# Tuning a minibinder against a DUF1857 family protein

The target is a DUF1857 family protein.

Target sequence: MIYSTATIPVNPAVETTLTREQVWKGLELKARDARLFLPPGLCTRCDVTEESETHFVREVTIAGADLREIITLEPLKKVTFFQATGPREGAIVNELFEDEAGELQLRFYCYIGLRGKKPDGPEEQAEQEQFDSDNGYKAALTSTLKRTRELVAEGKL

Starting minibinder: YEELKRYLEESPELSIAEKIQIVMDTLDNPDQVIELIAFVYKLEGKGDALALRFAKNTIIMWAT

Backbone model:
Amino acid sequence: MIYSTATIPVNPAVETTLTREQVWKGLELKARDARLFLPPGLCTRCDVTEESETHFVREVTIAGADLREIITLEPLKKVTFFQATGPREGAIVNELFEDEAGELQLRFYCYIGLRGKKPDGPEEQAEQEQFDSDNGYKAALTSTLKRTRELVAEGKL
Amino acid sequence: YEELKRYLEESPELSIAEKIQIVMDTLDNPDQVIELIAFVYKLEGKGDALALRFAKNTIIMWAT
Repeated sequence: MIYSTATIPVNPAVETTLTREQVWKGLELKARDARLFLPPGLCTRCDVTEESETHFVREVTIAGADLREIITLEPLKKVTFFQATGPREGAIVNELFEDEAGELQLRFYCYIGLRGKKPDGPEEQAEQEQFDSDNGYKAALTSTLKRTRELVAEGKL
Repeated sequence: YEELKRYLEESPELSIAEKIQIVMDTLDNPDQVIELIAFVYKLEGKGDALALRFAKNTIIMWAT
């Protein structure tokens, strides 16, 4: 099993301030349309195929990988991506919270395995290292906030 | 593309994350983006297959 977590502040001093609501709308939009949070053409399909009040199913193709994810929303708090089909199994969580000083924080974490690979085998160990590195969730967090700021500036959020 | 590839190769002071961010910000061709992120991982000593896997995984992480 791969477990990884990273947390960064939403509003470092050098950045335009995002409200909790703006960050939440960015997280929900990323879940609904992954194309908006990647360079053009990397996500070639993002279909919301089932929807209810508290969850939806998306079917995506990202960098040639087909994923079916069951996405649960806790408004203003978290988005959970359950990996129903695709290269991974388990769950990925995007979590928005205030620290003890009242500062907004964004955390991504996962409990996942690789489908068709030995648990704790060489492939899972290699990806554990990637997730824990600065180019894992820490970079994904940075990208998500950067793109959310851009969408706010463009009037799309 | 070739200018960016040379820049990444000649910039050992940049972290993997910084190099990937530059690729994601600079290129609009999805095949070139995947290829150049894999190249960044190859510079770090990953073999061809693992580098490609890490490149695709990086992109998936940005969307989930």

All structures here are models, so every effect on binding is computed rather than measured.

## Trial 1: P30T and W62V

With P30T and W62V, the binder's predicted association with the target deteriorates sharply. T30 keeps the proline's contacts with target G41 and L42 and adds hydrogen bonding to the target backbone. V62 still reaches target A140 and S143 and picks up L38, but it is much smaller than tryptophan. Lost burial is a plausible cause, though the swaps are not separated. The starting design remains the current lead.

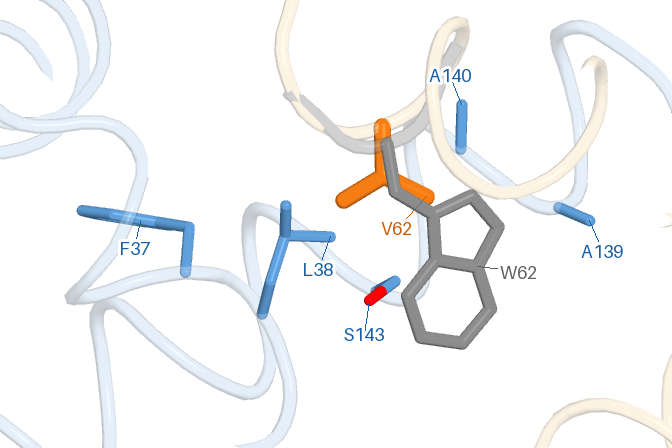
W62V beside target L38, A140 and S143, with the old side chain gray, the new one orange and target residues blue. Throughout, dashed lines are the polar contacts of just the one model drawn; the description keeps to bonds found in a majority of the models.

## Trial 2: V33I and Y41F

For binding to the target, V33I with Y41F is predicted to be beneficial. Both sit on the binder's third helix. The longer I33 keeps target L42 and extends to P39, a natural fit for a nonpolar patch. F41 gives up the tyrosine's hydrogen bonds to target Q130 and N135 but still rests against N135. Either swap could be responsible, and both enter the current lead.

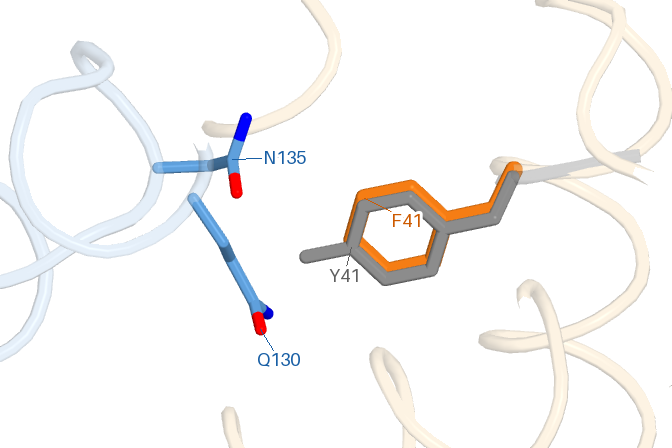
Y41F beside target Q130 and N135.

## Trial 3: I16L and M61Q

The I16L, M61Q mutant should bind about as well as the current lead. L16 meets target N135 as the isoleucine does. On the fourth helix, M61 lies against target Q130, F131, G136 and Y137, whereas glutamine loses Y137 and hydrogen-bonds to Q130. Binder F54 and N57 lose their own hydrogen bonds to Q130, so this may be an even exchange. Neither swap is kept.

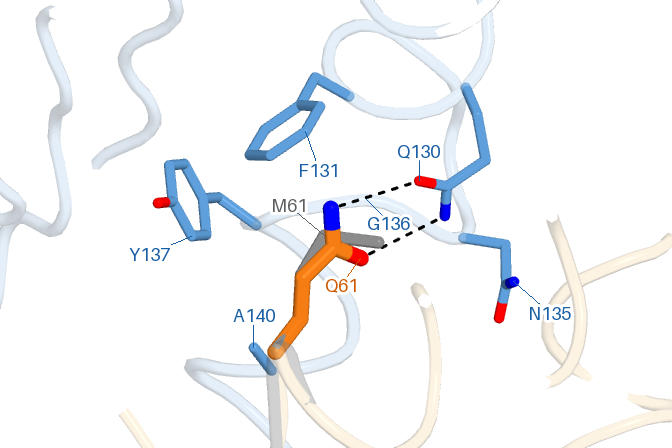
M61Q among target Q130, F131, G136 and Y137.

## Trial 4: F41L and T64V

F41L with T64V is unfavorable for predicted binding. Leucine hardly reaches target N135, where the phenyl ring sits snugly. At the binder's C-terminus, V64 adds contact with target I92 but loses a backbone hydrogen bond to N94, and binder N57 loses its bond to target R88. These losses may outweigh the added nonpolar contact. The current lead stands.

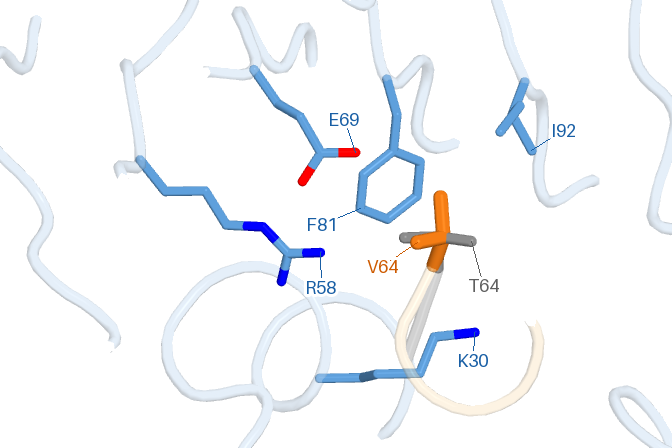
T64V near target K30, F81 and I92.

## Trial 5: P30A and Q32E

With P30A and Q32E, the binder likely ranks below the current lead. A30 still meets target G41 and L42, and position 32 has no lasting target contact either way, so the local contacts explain little. Proline may help set the start of the third helix, or the added charge may be unwelcome. The pair is dropped.

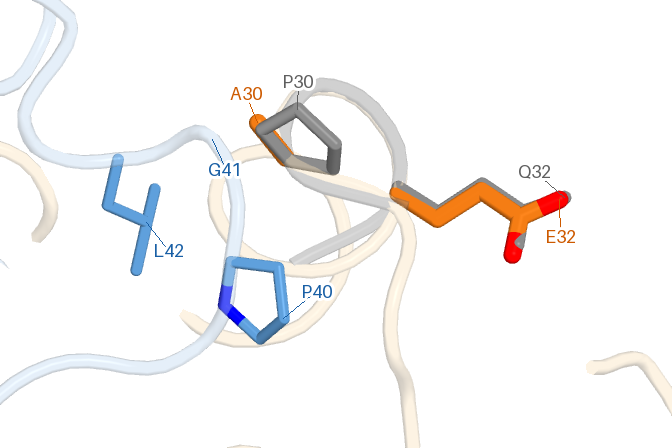
P30A and Q32E, with target P40, G41 and L42.

## Trial 6: I59N

As for I59N, the model has it binding far more loosely. I59, on the fourth helix, nestles against target L38, L42 and A63, and with asparagine there the binder no longer finds a reliable docking position. Burying an amide against these nonpolar side chains would cost its hydration and return little. Since the swap comes alone, it marks I59 as a likely anchor, and the current lead keeps it.

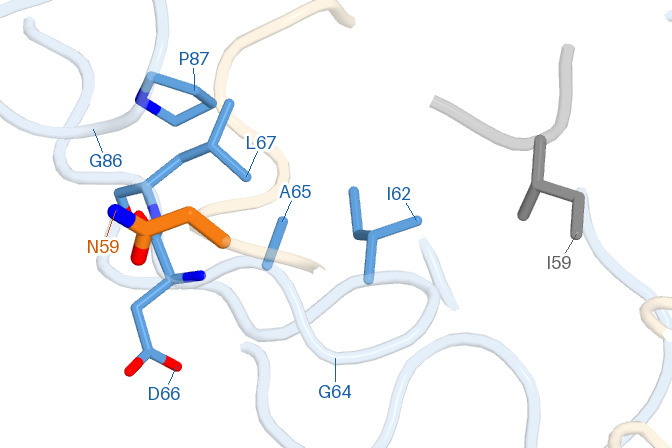
I59N laid onto the earlier design's pose, with target I62, A65, L67 and P87 drawn.

## Trial 7: D31E

With D31E, the predicted association holds. Neither acid makes a persistent contact with the target, and lengthening the side chain preserves its charge, so little change is to be expected. D31 stays.

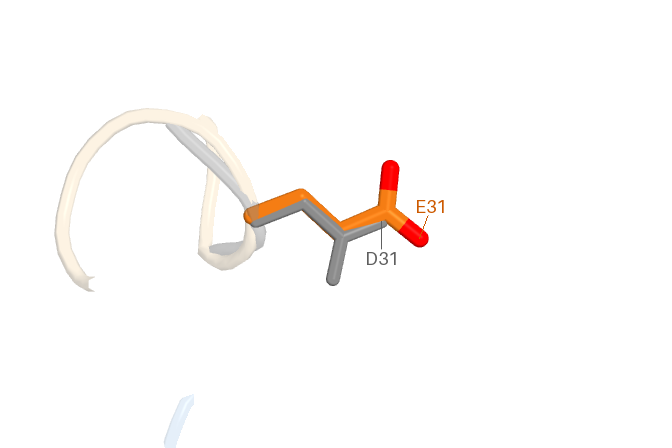
D31E, with no target residue close enough to draw.

## Trial 8: I20L and F41Y

For binding, I20L with F41Y is computed to be harmful. Binder residue 20 only grazes target N135 in either form. The restored tyrosine regains its hydrogen bond to target Q130 but loses the ring's close fit against N135. Together with trial 2, this suggests that phenylalanine suits position 41 better, although a second swap accompanies it each time. The current lead is unchanged.

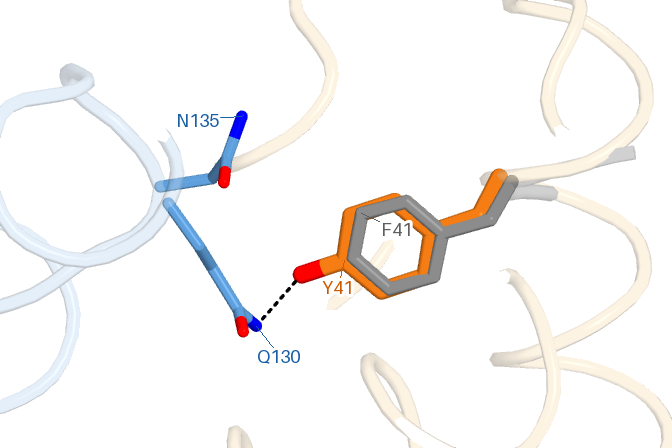
F41Y beside target Q130 and N135.

## Trial 9: M24I and K46R

The M24I, K46R mutant should bind less avidly than the current lead. In a binder loop, R46 makes a salt bridge to target E129, which the lysine scarcely reaches, and I24 keeps the methionine's contact with target P39. Elsewhere, binder I34 slips off target A63 and binder T64 off F81. An exposed salt bridge competes with water and may be too weak to compensate. Both swaps are discarded.

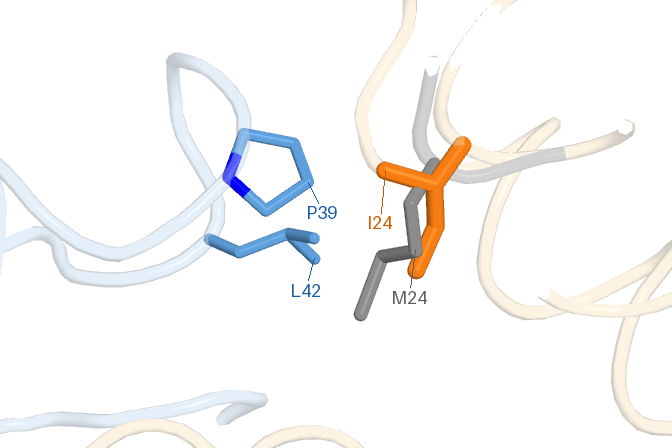
M24I beside target P39 and L42.

## Trial 10: R53K and I59F

R53K with I59F is unfavorable for binding in the model. Either base at 53 only brushes target E123 and E127. F59 keeps target L38 and L42 but trades A63 for P39, while binder I33 loses P39 and binder D25 loses its salt bridge to target K146. The ring may be displacing its neighbors, which would mean that shape matters here as well as hydrophobicity. The current lead stands.

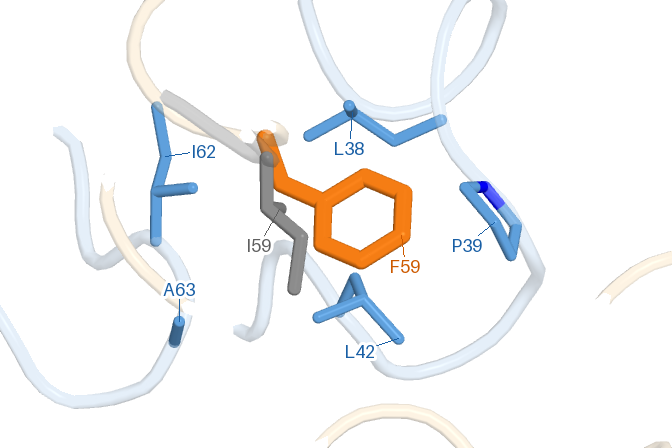
I59F among target L38, P39, L42 and A63.

## Trial 11: I16Y and M24I

With I16Y and M24I, the binder likely ranks below the current lead. Both lie on the second helix. Y16 largely loses the isoleucine's contact with target N135, while I24 again retains target P39. As in trial 9, binder I34 and T64 lose target A63 and F81. The recurrence casts suspicion on replacing a flexible methionine with a branched side chain, though M24I never appears alone. Neither swap is kept.

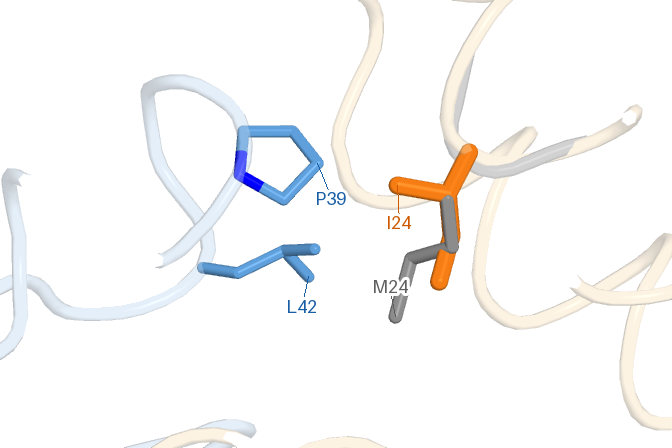
M24I with target P39 and L42.

## Trial 12: L50R and I60W

L50R with I60W is predicted to tighten binding. On the fourth helix, R50 settles against target A126, which the leucine just skims. The larger change is at 60, where isoleucine meets only target I62 but tryptophan also reaches R88, I92, I112 and F131. Filling this mostly nonpolar pocket is the likelier source of the gain, although the swaps come together. Both pass into the current lead.

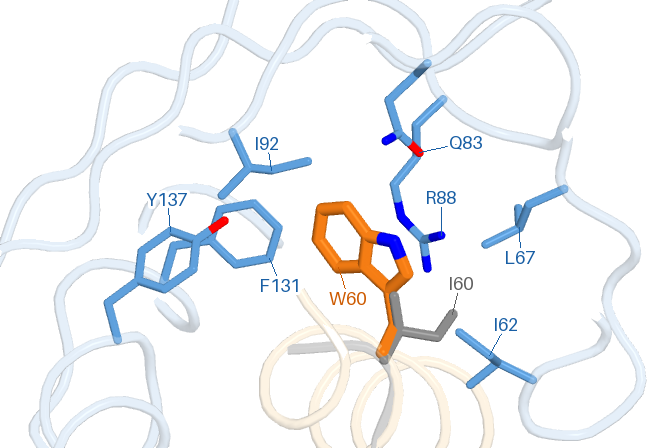
I60W among target I62, R88, I92 and F131.

## Trial 13: D25L and F54Y

With D25L and F54Y, the modeled association deteriorates. L25 still touches target K146 but cannot make the aspartate's salt bridge. Y54 keeps the ring against target A126 and Q130 and adds hydrogen bonds to E129 and the A126 backbone, while binder N57 loses target F131. The new polar contacts may not repay those losses. The current lead keeps D25 and F54.

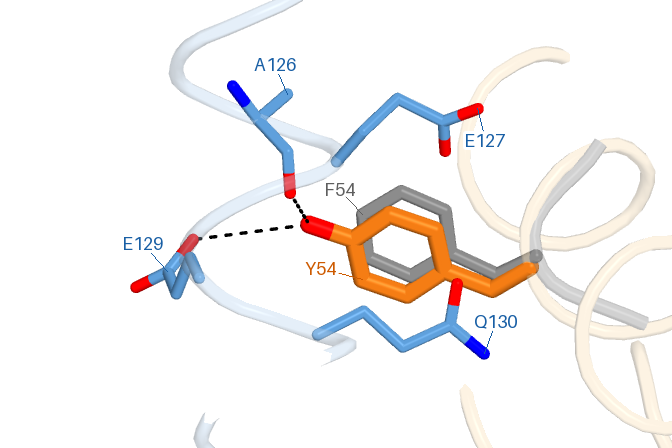
F54Y beside target A126, E129 and Q130.

## Trial 14: W60Y

For binding, W60Y is predicted to be beneficial. Tyrosine keeps target R88 and I92, gives up I62, I112 and F131, and gains L67 and a hydrogen bond to Q83. Binder T64 now also reaches target I92. With no other swap present, the gain belongs to Y60. The pocket seems to prefer a ring that can also satisfy its polar glutamine over sheer bulk. Y60 joins the current lead.

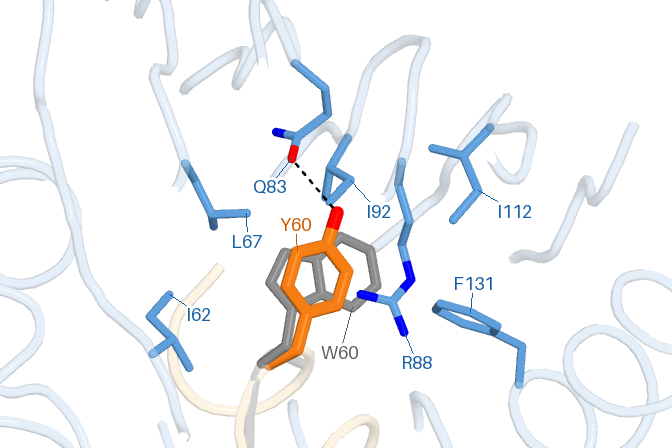
W60Y among target L67, Q83, R88 and I92.

## Trial 15: Y1L and R50L

The Y1L, R50L mutant should bind more avidly than the current lead. The binder's first residue has no stable target contact in either form, and returning to L50 loosens the contact with target A126. Binder R53 now leans on target E123, but the contacts hardly explain the gain. The result does suggest that R50 is dispensable. Both swaps are carried forward.

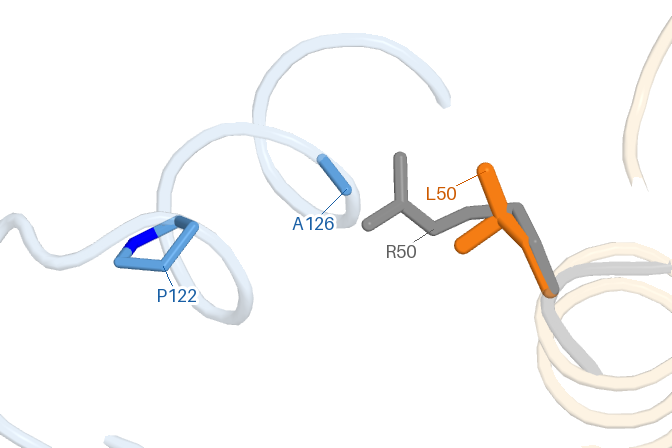
R50L near target P122 and A126.

## Trial 16: R53W

R53W is neutral for predicted binding. The arginine rests on target E123, whereas tryptophan lies against target R88 and hydrogen-bonds to E127. Such different side chains faring alike suggests a tolerant position, where one set of contacts can replace another. R53 stays.

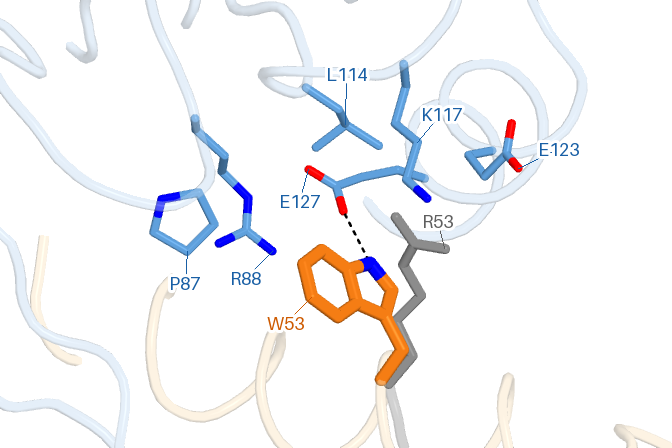
R53W near target R88, E123 and E127.

## Trial 17: Q21E

With Q21E, the binder likely ranks alongside the current lead. The glutamate turns a glancing contact with target K146 into a salt bridge, while binder M24 loses target L42. Binder D25 already pairs with that lysine, so another acid may have little to add. The swap is not kept.

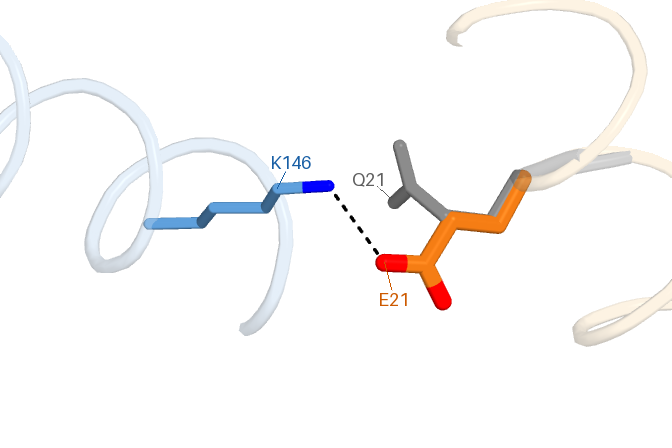
Q21E beside target K146.

## Trial 18: L50A and I59K

For L50A with I59K, the prediction is much looser binding, and no dependable bound arrangement emerges. L50 makes only marginal contact with target A126, but I59 is by now enclosed by target L38, L42, I62 and A63. Given the result with I59N, putting a charge into this nonpolar site is the probable cause. The current lead stands.

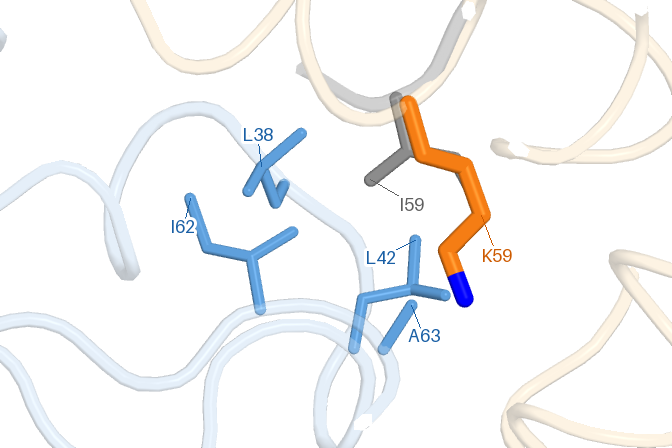
I59K with target L38, L42, I62 and A63.

## Trial 19: P30A and Y60I

With P30A and Y60I, the predicted association deteriorates. A30 again preserves the contacts with target G41 and L42. Isoleucine at 60 falls back to target I62 alone, abandoning L67, R88, I92 and the hydrogen bond to Q83. That fits the earlier gains with aromatic residues here, though P30A also appears in the weaker variant of trial 5 and may share the blame. Neither swap is kept.

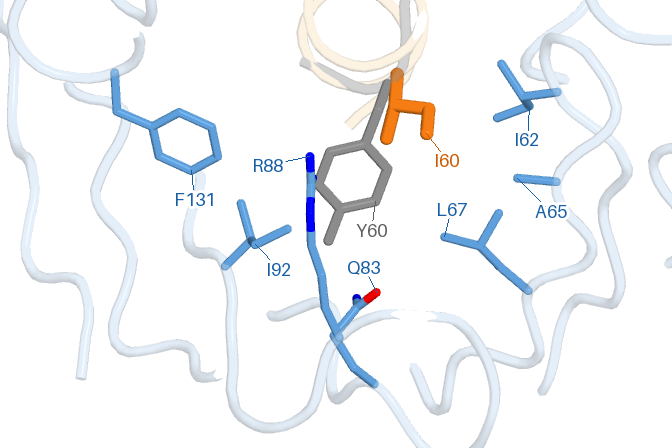
Y60I among target I62, L67, Q83, R88 and I92.

## The final design

The best design comes from trial 15 and is predicted to bind far better than the start, with a confidently modeled interface. It carries Y1L, V33I, Y41F and I60Y, and position 50 is back to leucine.

Final sequence: LEELKRYLEESPELSIAEKIQIVMDTLDNPDQIIELIAFVFKLEGKGDALALRFAKNTIYMWAT

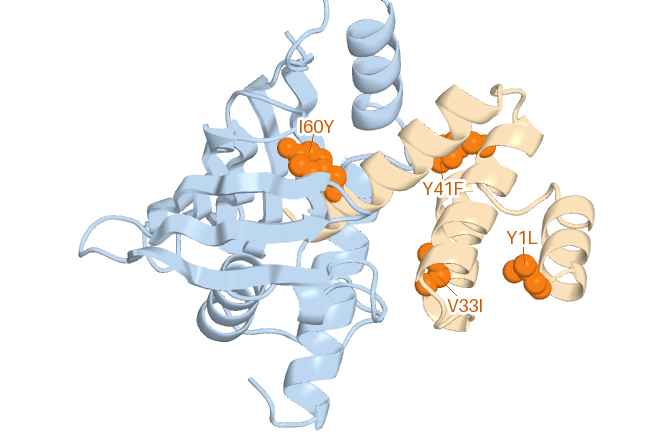
The whole final complex, with the target pale blue, the binder pale orange and side chains that differ from the start as orange spheres.

## What this target wants

The binder's fourth helix carries most of the modeled interface, and the clearest preferences lie there. The predictions favor isoleucine at 59, against target L38, L42, I62 and A63, and an aromatic at 60, with tyrosine the best tried, packing against target L67, R88 and I92 while hydrogen-bonding to Q83. Around these, binder F54, N57, T58 and M61 gather on target Q130, W62 covers target L38, A140 and S143, and the backbone of the binder's last two residues bonds to target K30, R58 and N94.

On evidence from paired swaps, the predictions also favor nonpolar M24, P30 and I33 over the target's P39 to L42 loop, F41 against target N135, and the acid D25 opposite target K146.

Above all, they argue against a polar or charged residue at 59, and more tentatively against a ring there or a small side chain at 60 or 62. Added salt bridges and hydrogen bonds at the periphery bring no predicted gain in these trials, and binder positions 21, 31 and 53 tolerate the single swaps tried.